The site on this target, a pectinesterase inhibitor domain-containing protein from Acorus, poses a problem of mixed chemistry. Its helices and loops expose aromatic rings, a methionine and prolines among glutamines and charged side chains. A binder, here a nanobody, has to cover the nonpolar patches without stripping water from polar groups that it cannot pair.

Target sequence: MALLLLFLLLSAVQHSSADANFIKTTCGHLRFRSDVCVRLLELDQRSYAATTNEELSNIALDIITNNYTKVCNFLRDMASQHHGEPIQDPCDQCVFYYNEAVQKLHDAQALMAKKAYNDASLLVDDAVNAPNSCESVFSGAVIPSPVKQTDAYLLDDSQVTRDLIRLLIS

Starting nanobody: EVQLVESGGGLVQPGGSLTLSCAASGFDFSTAIWAWYRQAPGKKRELVAFILYDGSTGYMDSVKGRFTISRDNAKNSVYLQMNSLRAEDTAVYYCAAFIVEIFEWSWGQGTLVTVSS

Structure prediction before any mutation:
């Protein structure tokens, strides 16, 4: 009984460590932001079961697609809460940019399924227009951005995702 | 581990006051976006108030001037001061944190506020 429990515990620990090494090795191939790459992929437990760079790239793309959607929804809620107030217009403009980026990221997912990696990476690169434009909108309105930190994280995460996909290009 | 623990709910007469508290642990309190949501019976959960990392706040129109959200970084706590309470404020109130590092909302268990004669 005790020996079986120890084996199960050691197996779980060993499995997790081996999967973490694959994430670290894959992220080590990036010229920039290897630490961001590890952080992004480790947010999702599916990354620890991945055995290929394509699987890790698809997981990263899924993570950022979901996160762009969450920011879009937050901005939409902000605009709704502040109807007729100065912050409403910047939030609505950001929702427009984020809706466009979410569509591009969904299109990138479809391209990954067809192994059209270059085209997918270009769409991921294009999606950074949303965090960049949103911060410019708030700066231009002279209103503190409610999404400043999330925009910064999404910019880095998107560039990591793009670069992970680029590793797949022959 | 992420934990949000709410307190301060209860029964109050119309015109009365309550202070809700939310104690947080397991993440960087200072960079999170904090919000209070509420859900009345048979209704959708709705945003009541939020406070950003820089201290900026926002409120739904029906609670402006009556409710105040605040934070205390030293105590890792968020508060909702509710004044001039009305029957329509009756709901389960949820503390919520958007944890930027993991892009996840974390929710408290909810605390019931009942406004009744």
């Amino acid at each position: 009984m005790a020996l079986l429990l120890l084996f199960l515990l050691l197996s779980a620990v060993q499995h997790s460590s081996a999967d973490a090494n694959f994430i670290k090795t894959t992220c080590g191939h990036l010229r920039f932001r290897s630490d961001v790459c590890v952080r992004l992929l480790e947010l999702d437990q599916r990354s620890y079961a991945a055995t290929t760079n394509e699987e890790l790239s698809n997981i990263a793309l899924d993570i950022i697609t979901n996160n762009y959607t969450k920011v879009c929804n937050f901005l939409r809620d902000m605009a709704s809460q502040h109807h007729g107030e100065p912050i409403q217009d910047p939030c609505d403009q950001c929702v427009f940019y984020y809706n466009e980026a979410v569509q591009k990221l969904h299109d990138a997912q479809a391209l990954m399924a067809k192994k059209a990696y270059n085209d997918a990476s270009l769409l991921v690169d294009d999606a950074v227009n949303a965090p960049n434009s949103c911060e410019s909108v708030f700066s231009g309105a002279v209103i503190p951005s409610p999404v400043k930190q999330t925009d910064a994280y999404l910019l880095d995460d998107s560039q990591v995702t793009r670069d992970l996909i680029r590793l797949l290009i022959s | 581990e992420v934990q949000l623990v709410e307190s301060g709910g209860g029964l109050v007469q119309p015109g009365g006051s309550l202070t809700l508290s939310c104690a947080a642990s397991g993440f960087d309190f200072s960079t999170a976006i904090w919000a209070w949501y509420r859900q009345a019976p048979g209704k959708k959960r709705e945003l009541v108030a939020f406070i950003l990392y820089d201290g900026s706040t926002g409120y739904m129109d029906s609670v402006k001037g009556r409710f105040t959200i605040s934070r205390d970084n030293a105590k890792n706590s968020v508060y909702l001061q509710m004044n001039s309470l009305r029957a329509e404020d009756t709901a389960v109130y949820y503390c919520a944190a958007f944890i930027v590092e993991i892009f996840e909302w974390s929710w408290g268990q909810g605390t019931l506020v009942t406004v009744s004669s």

All structures are computed, and so is every verdict on whether a mutation strengthens, weakens or preserves binding; nothing is measured. Numbering runs sequentially along each chain, not by an antibody scheme. Each step mutates the working design, the best nanobody so far.

## Step 1: L52V, F103T, W105M

Binder Leu52 rests on target Pro146, and Trp105 on Phe74. Binder Phe103 lies against Asn67, Val71, Thr150, Tyr153 and Leu154, while its backbone hydrogen-bonds to Lys70. The variant is predicted to bind far worse and is dropped. It yields no reliable pose, so its contacts are unknown, though losing two aromatic side chains from CDR3 is a plausible cause.

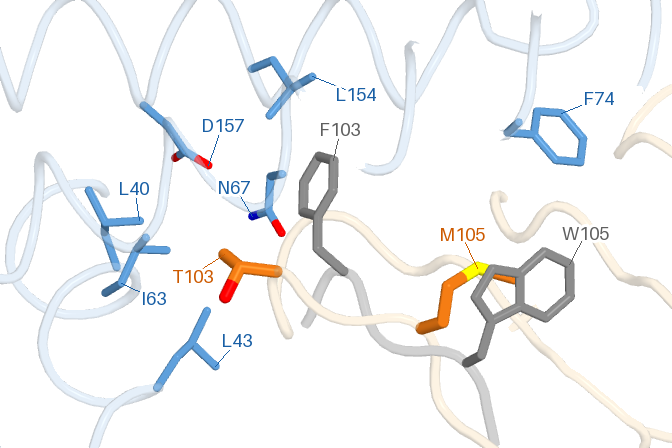
F103T and W105M near target Asn67, Phe74 and Leu154, with old side chains gray, new ones orange and target residues blue. Each close-up shows one of several predicted models, with close polar atoms joined by dashes; the text counts only contacts that most of the models share.

## Step 2: G58R, F98W, F103V

Binder Gly58 only grazes target His82, Phe98 sits on Thr150, and Phe103 spans its broad helical patch. This combination outperforms the start in silico and becomes the working design. Arg58 reaches target His82 and Ile87. Trp98 contacts Lys70, Phe74 and Thr150, hydrogen-bonding to the last, while Val103 keeps Asn67 and Thr150. The larger indole may make up for the ring lost at 103.

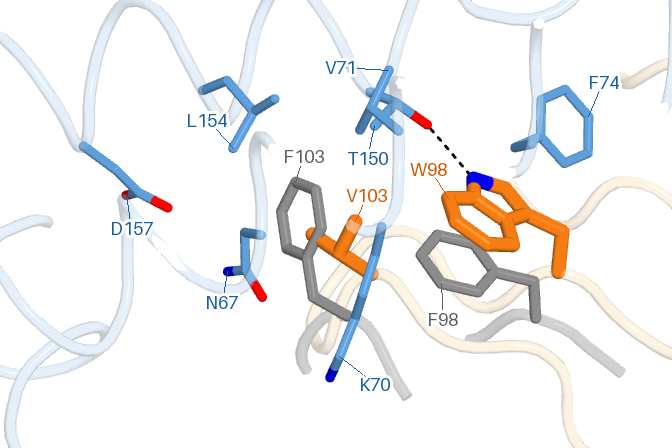
F103V and F98W among target Asn67, Lys70, Phe74 and Thr150.

## Step 3: I33T, L52F

Binder Ile33 and Leu52 both lean on target Pro146. The result is inferior by the score and is set aside. Phe52 holds the proline, but Thr33 hardly reaches it, and binder Phe50 loses target His82. Thinner nonpolar cover on the proline may be the cost.

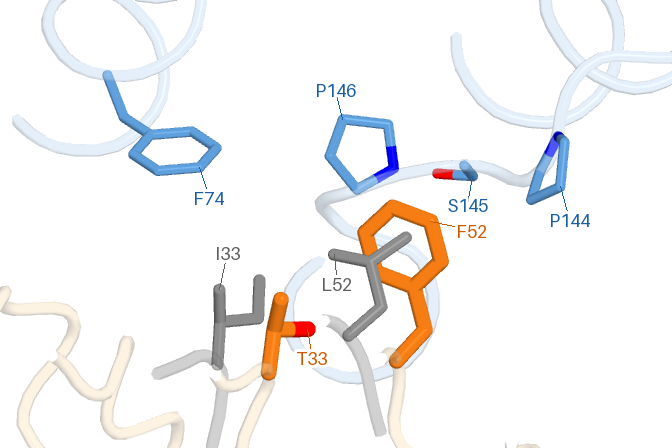
L52F and I33T beside target Phe74, Pro144 and Pro146.

## Step 4: W34L, R58N

Binder Trp34, in CDR1, has no lasting target contact, while Arg58, in CDR2, lies on target His82 and Ile87. Predicted binding is far better, and both mutations carry forward. Asn58 hydrogen-bonds to His82, and binder Ser56 gains target Pro144. A compact amide may suit the histidine better than a long cation. Leu34 also makes no steady contact, but could contribute through the nanobody's own packing.

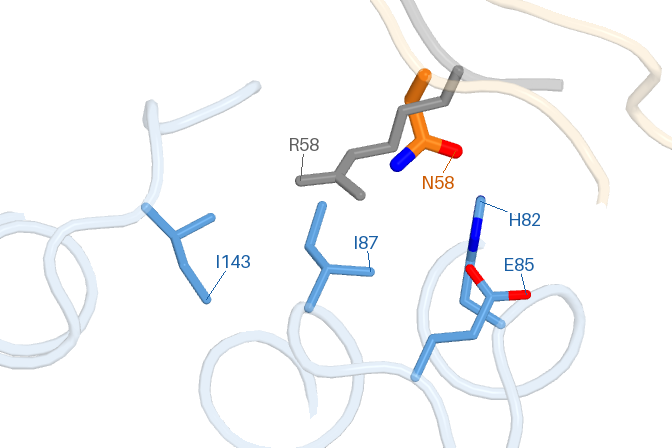
R58N near target His82, Glu85 and Ile87.

## Step 5: D28T, Y53S, N58E

Binder Asp28 has no steady partner, Tyr53 covers target Lys148 and Gln149, and Asn58 bonds to His82. The variant underperforms in silico, so the working design stands. Thr28 remains unengaged, Ser53 just brushes Gln149, and Glu58 sits near target Glu85. Repulsion between the carboxylates and the lost contacts could each contribute.

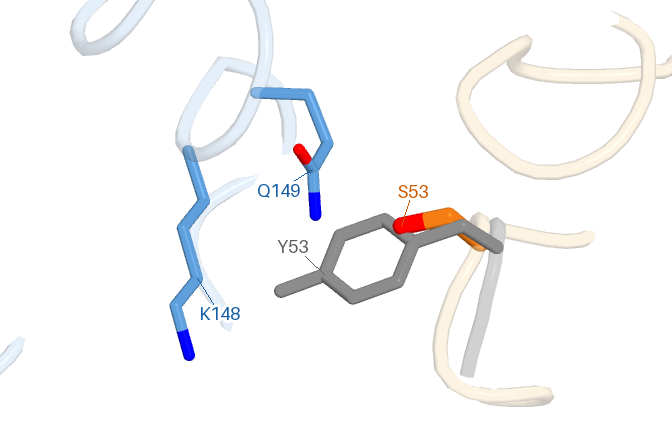
Y53S beside target Lys148 and Gln149.

## Step 6: Y53H, E104D

Binder Tyr53 lies against target Lys148 and Gln149, and Glu104 forms a salt bridge with Lys70. The pair is superior by the score and is kept. His53 retains both neighbors, while Asp104 preserves the bridge and also presses against the lysine. The shorter acid may make a snugger ion pair, although its effect cannot be separated from that of His53.

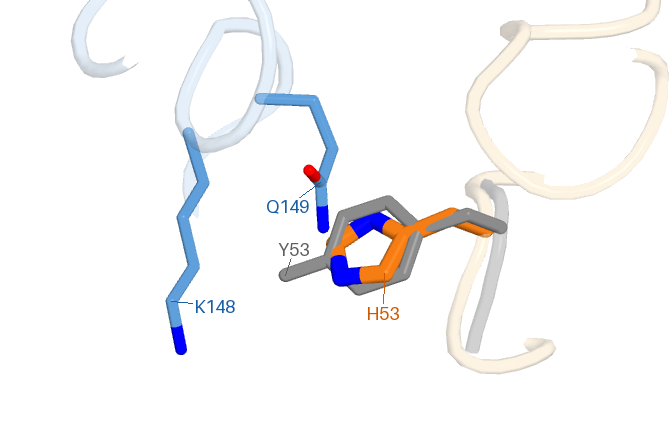
Y53H next to target Lys148 and Gln149.

## Step 7: V100T, E101A

Binder Val100 touches target Gln149 and Tyr153, and Glu101 meets Tyr153 through both packing and a backbone hydrogen bond. The variant underperforms by a wide margin in silico and is discarded. Thr100 keeps the same neighbors, but Ala101 loses the bond and only skims target Leu43 and Tyr153. A looser hold on the tyrosine is a likely cost, perhaps along with burying the threonine hydroxyl.

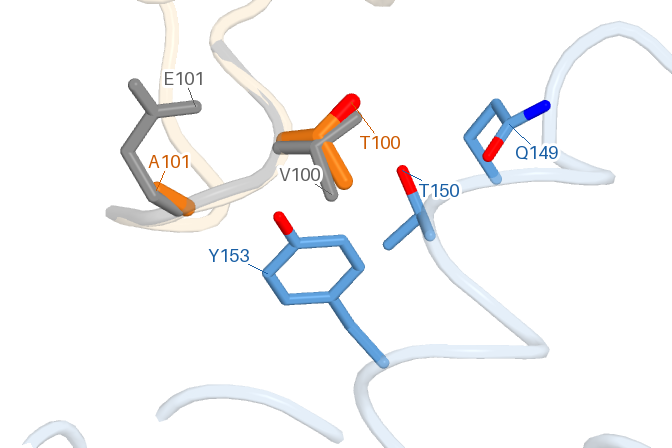
V100T and E101A against target Gln149, Thr150 and Tyr153.

## Step 8: F50P, E101N

Binder Phe50 contacts target Met78, and Glu101 holds Tyr153. This version is predicted to bind worse, and neither mutation stays. Pro50 has no stable contact, and Asn101 touches Tyr153 without the backbone bond. Binder Leu52 and His53 lose target Pro144 and Lys148 respectively, which suggests that proline disturbs CDR2. New packing of binder Trp98 on target Val71 and Thr150 apparently does not compensate.

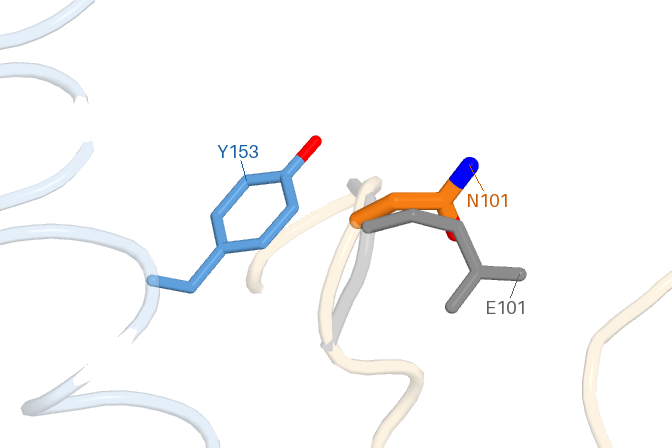
E101N beside target Tyr153.

## Step 9: L52D, W105E

Binder Leu52 spans target Pro144 and Pro146, and Trp105 lies on Phe74. By the score the variant is far inferior, and it is dropped. Asp52 merely grazes target Ser145 and Gln149, Glu105 scarcely reaches Phe74, and several other contacts rearrange. Carboxylates favor water, so they are probably poor substitutes against these nonpolar rings.

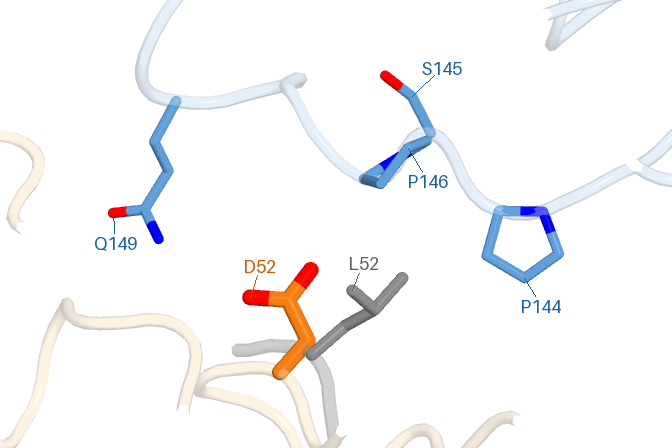
L52D near target Pro144, Ser145, Pro146 and Gln149.

## Step 10: I33L, H53D

Binder Ile33 currently touches target Phe74 and Pro146, and His53 rests on Lys148 and Gln149. The new sequence is predicted to bind better and becomes the working design. Leu33 keeps Pro146, and Asp53 hydrogen-bonds to Gln149. Elsewhere, binder Leu47 gains a backbone hydrogen bond to target Gln81, and Trp98 adds Val71. The new polar pairings may outweigh the packing given up.

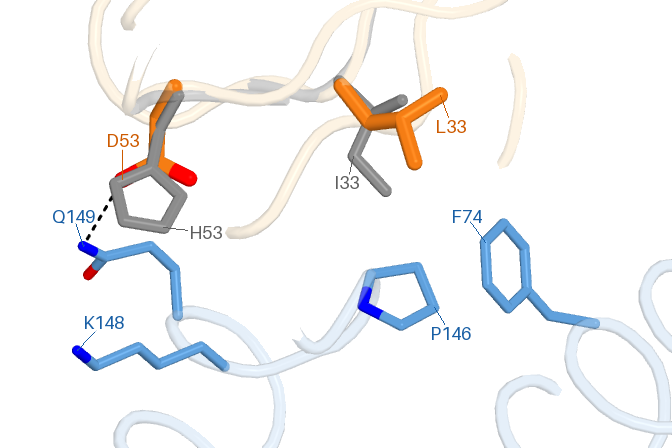
I33L and H53D with target Phe74, Pro146, Lys148 and Gln149.

## Step 11: N58H, V100Q

Binder Asn58 bonds to target His82, and Val100 sits against Gln149 and Tyr153. In silico the variant heavily underperforms, and it is rejected. His58 keeps the bond and adds packing on target His82 and Ile87, while Gln100 adds hydrogen bonds to Thr150. However, target Tyr153 loses its bond to the backbone of binder Glu101 and its contact with binder Val103. The longer glutamine may push CDR3 out of position.

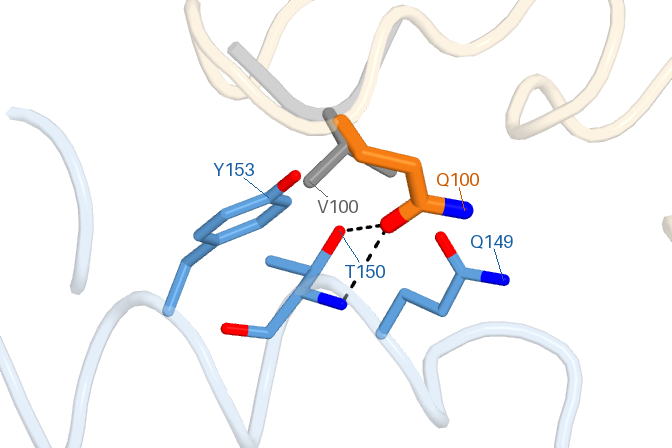
V100Q among target Gln149, Thr150 and Tyr153.

## Step 12: L52V, V100P

Binder Leu52 covers target Pro144 and Pro146, while Val100 meets Gln149 and Tyr153. Predicted binding is far worse, leaving the working design unchanged. Val52 only brushes target Ser145 and Pro146. Pro100 keeps its neighbors and adds Thr150, but binder Glu101 loses its backbone bond to Tyr153. Valine seems too short at 52, and proline may bend CDR3 unfavorably.

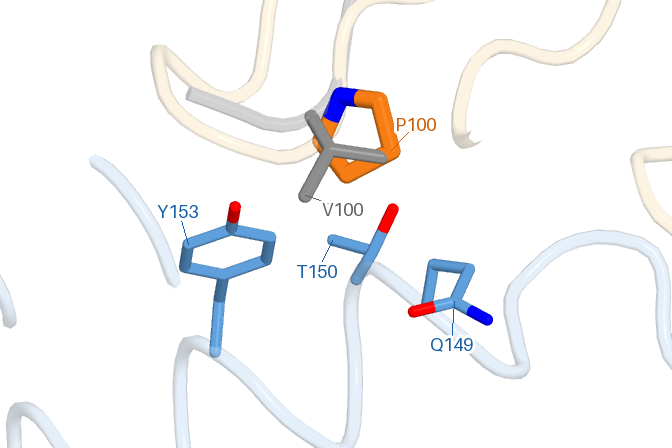
V100P against target Gln149, Thr150 and Tyr153.

## Step 13: T31S, W98I

Binder Thr31 touches target Gln149. Binder Trp98 lies across Lys70, Val71 and Phe74 and hydrogen-bonds to Thr150. The pair proves far inferior by the score and is not kept. Ser31 makes a backbone hydrogen bond to Gln149, but Ile98 touches only Thr150. Losing the indole's reach probably matters more than gains such as a salt bridge from binder Asp53 to target Lys148.

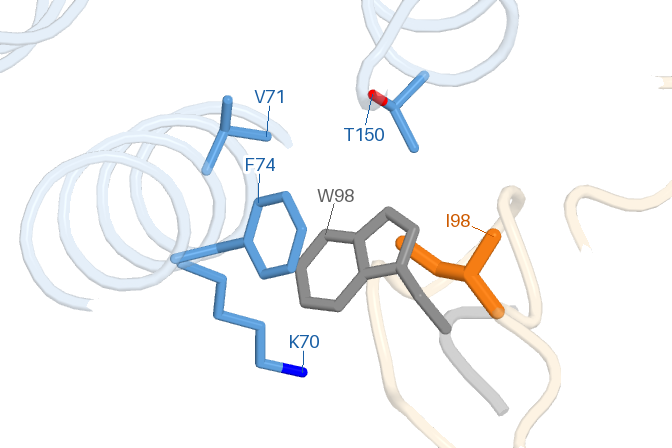
W98I facing target Lys70, Val71, Phe74 and Thr150.

## Step 14: S56Y, W98M

Binder Ser56 sits on target Pro144, and Trp98 links the Phe74 patch to Thr150. The variant is predicted to bind far worse and is discarded. Tyr56 finds no new partner, Met98 keeps only Phe74, and binder Glu101 loses its bond to target Tyr153. Like isoleucine, methionine lacks a broad ring and a side-chain hydrogen-bond donor, which may explain both results.

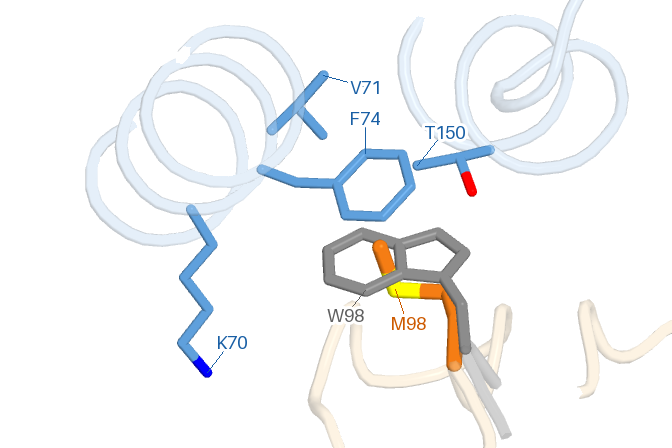
W98M facing target Lys70, Val71, Phe74 and Thr150.

## Step 15: F50W, D53I

Binder Phe50 rests on target Met78, and Asp53 bonds to Gln149. The working design outperforms this variant in silico and stays. Trp50 reaches target Met78, His82 and Ile87 and hydrogen-bonds to His82, whereas Ile53 touches Gln149 without bonding. The lost polar pairing may outweigh the added contacts, or the bigger ring may carry its own cost.

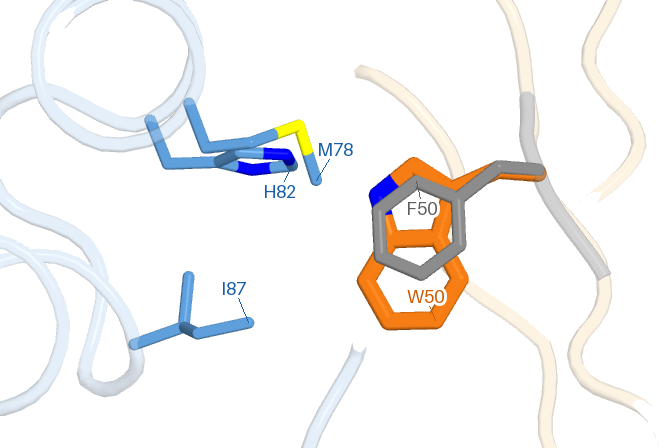
F50W near target Met78, His82 and Ile87.

## Step 16: N58F, W105T

Binder Asn58 pairs with target His82, and Trp105 covers Phe74. The outcome is far inferior by the score, and both mutations are dropped. Phe58 trades the hydrogen bond for contact with target Ile87, Thr105 hardly meets Phe74, and binder Leu47 lets go of target Gln81. Uncovering Phe74 and losing hydrogen bonds are both likely penalties.

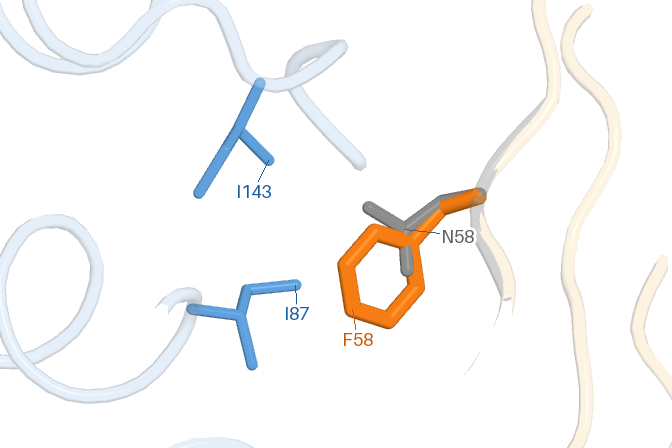
N58F near target Ile87 and Ile143, with the old binder laid onto the new pose.

## Step 17: D54W, I102N

Binder Asp54 only skims target Pro144, as Ile102 does Asn67 and Lys70. The variant is predicted to bind worse and is set aside. Trp54 settles on target Pro144 and Lys148, Asn102 stays marginal, and binder Trp98 loses target Val71. These contacts do not clearly explain the decline.

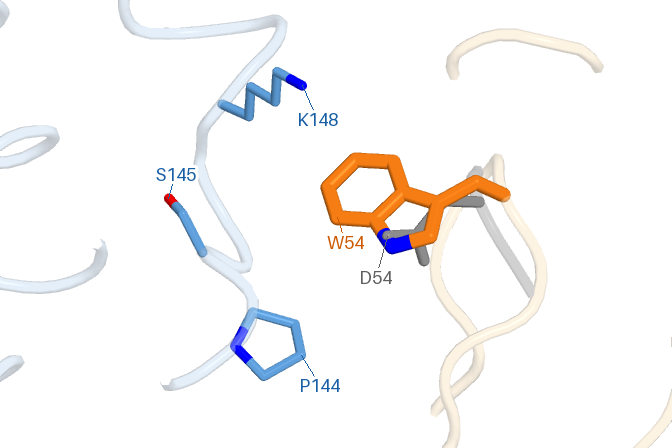
D54W beside target Pro144, Ser145 and Lys148.

## The final design

The best design overall comes from step 10 and carries I33L, W34L, Y53D, G58N, F98W, F103V and E104D. It is predicted to bind far better than the start, and its interface is modelled with confidence.

Final nanobody: EVQLVESGGGLVQPGGSLTLSCAASGFDFSTALLAWYRQAPGKKRELVAFILDDGSTNYMDSVKGRFTISRDNAKNSVYLQMNSLRAEDTAVYYCAAWIVEIVDWSWGQGTLVTVSS

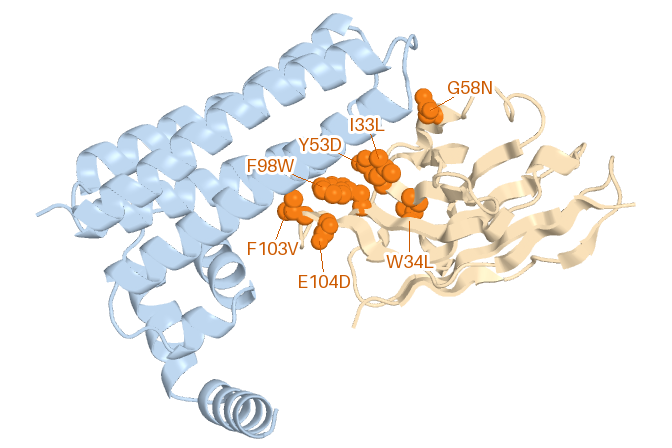
The whole final complex, with the target pale blue, the binder pale orange and side chains that differ from the start as orange spheres.

## What this target wants

Every step changes several residues, so preferences at single positions are inferences. In CDR3, the predictions favor tryptophans at binder positions 98 and 105 around target Phe74, with Trp98 also reaching Lys70 and Val71 and bonding to Thr150. They favor compact valines at 100 and 103 beside target Tyr153, a backbone bond from binder Glu101 to that tyrosine, and a short acid at 104 for target Lys70.

Elsewhere, they favor leucines at binder positions 33 and 52 on the target's proline-bearing loop, and binder Leu47 and Phe50 on target Met78. Short hydrogen-bonding side chains suit the polar spots: binder Asp53 for target Gln149, and binder Asn58 for target His82.

The predictions disfavor shrinking either tryptophan, placing acids against the nonpolar rings or near target Glu85, and introducing proline at binder position 50 or 100. Extra contacts alone do not ensure better predicted binding, especially when they come with a looser hold on target Phe74 or Tyr153.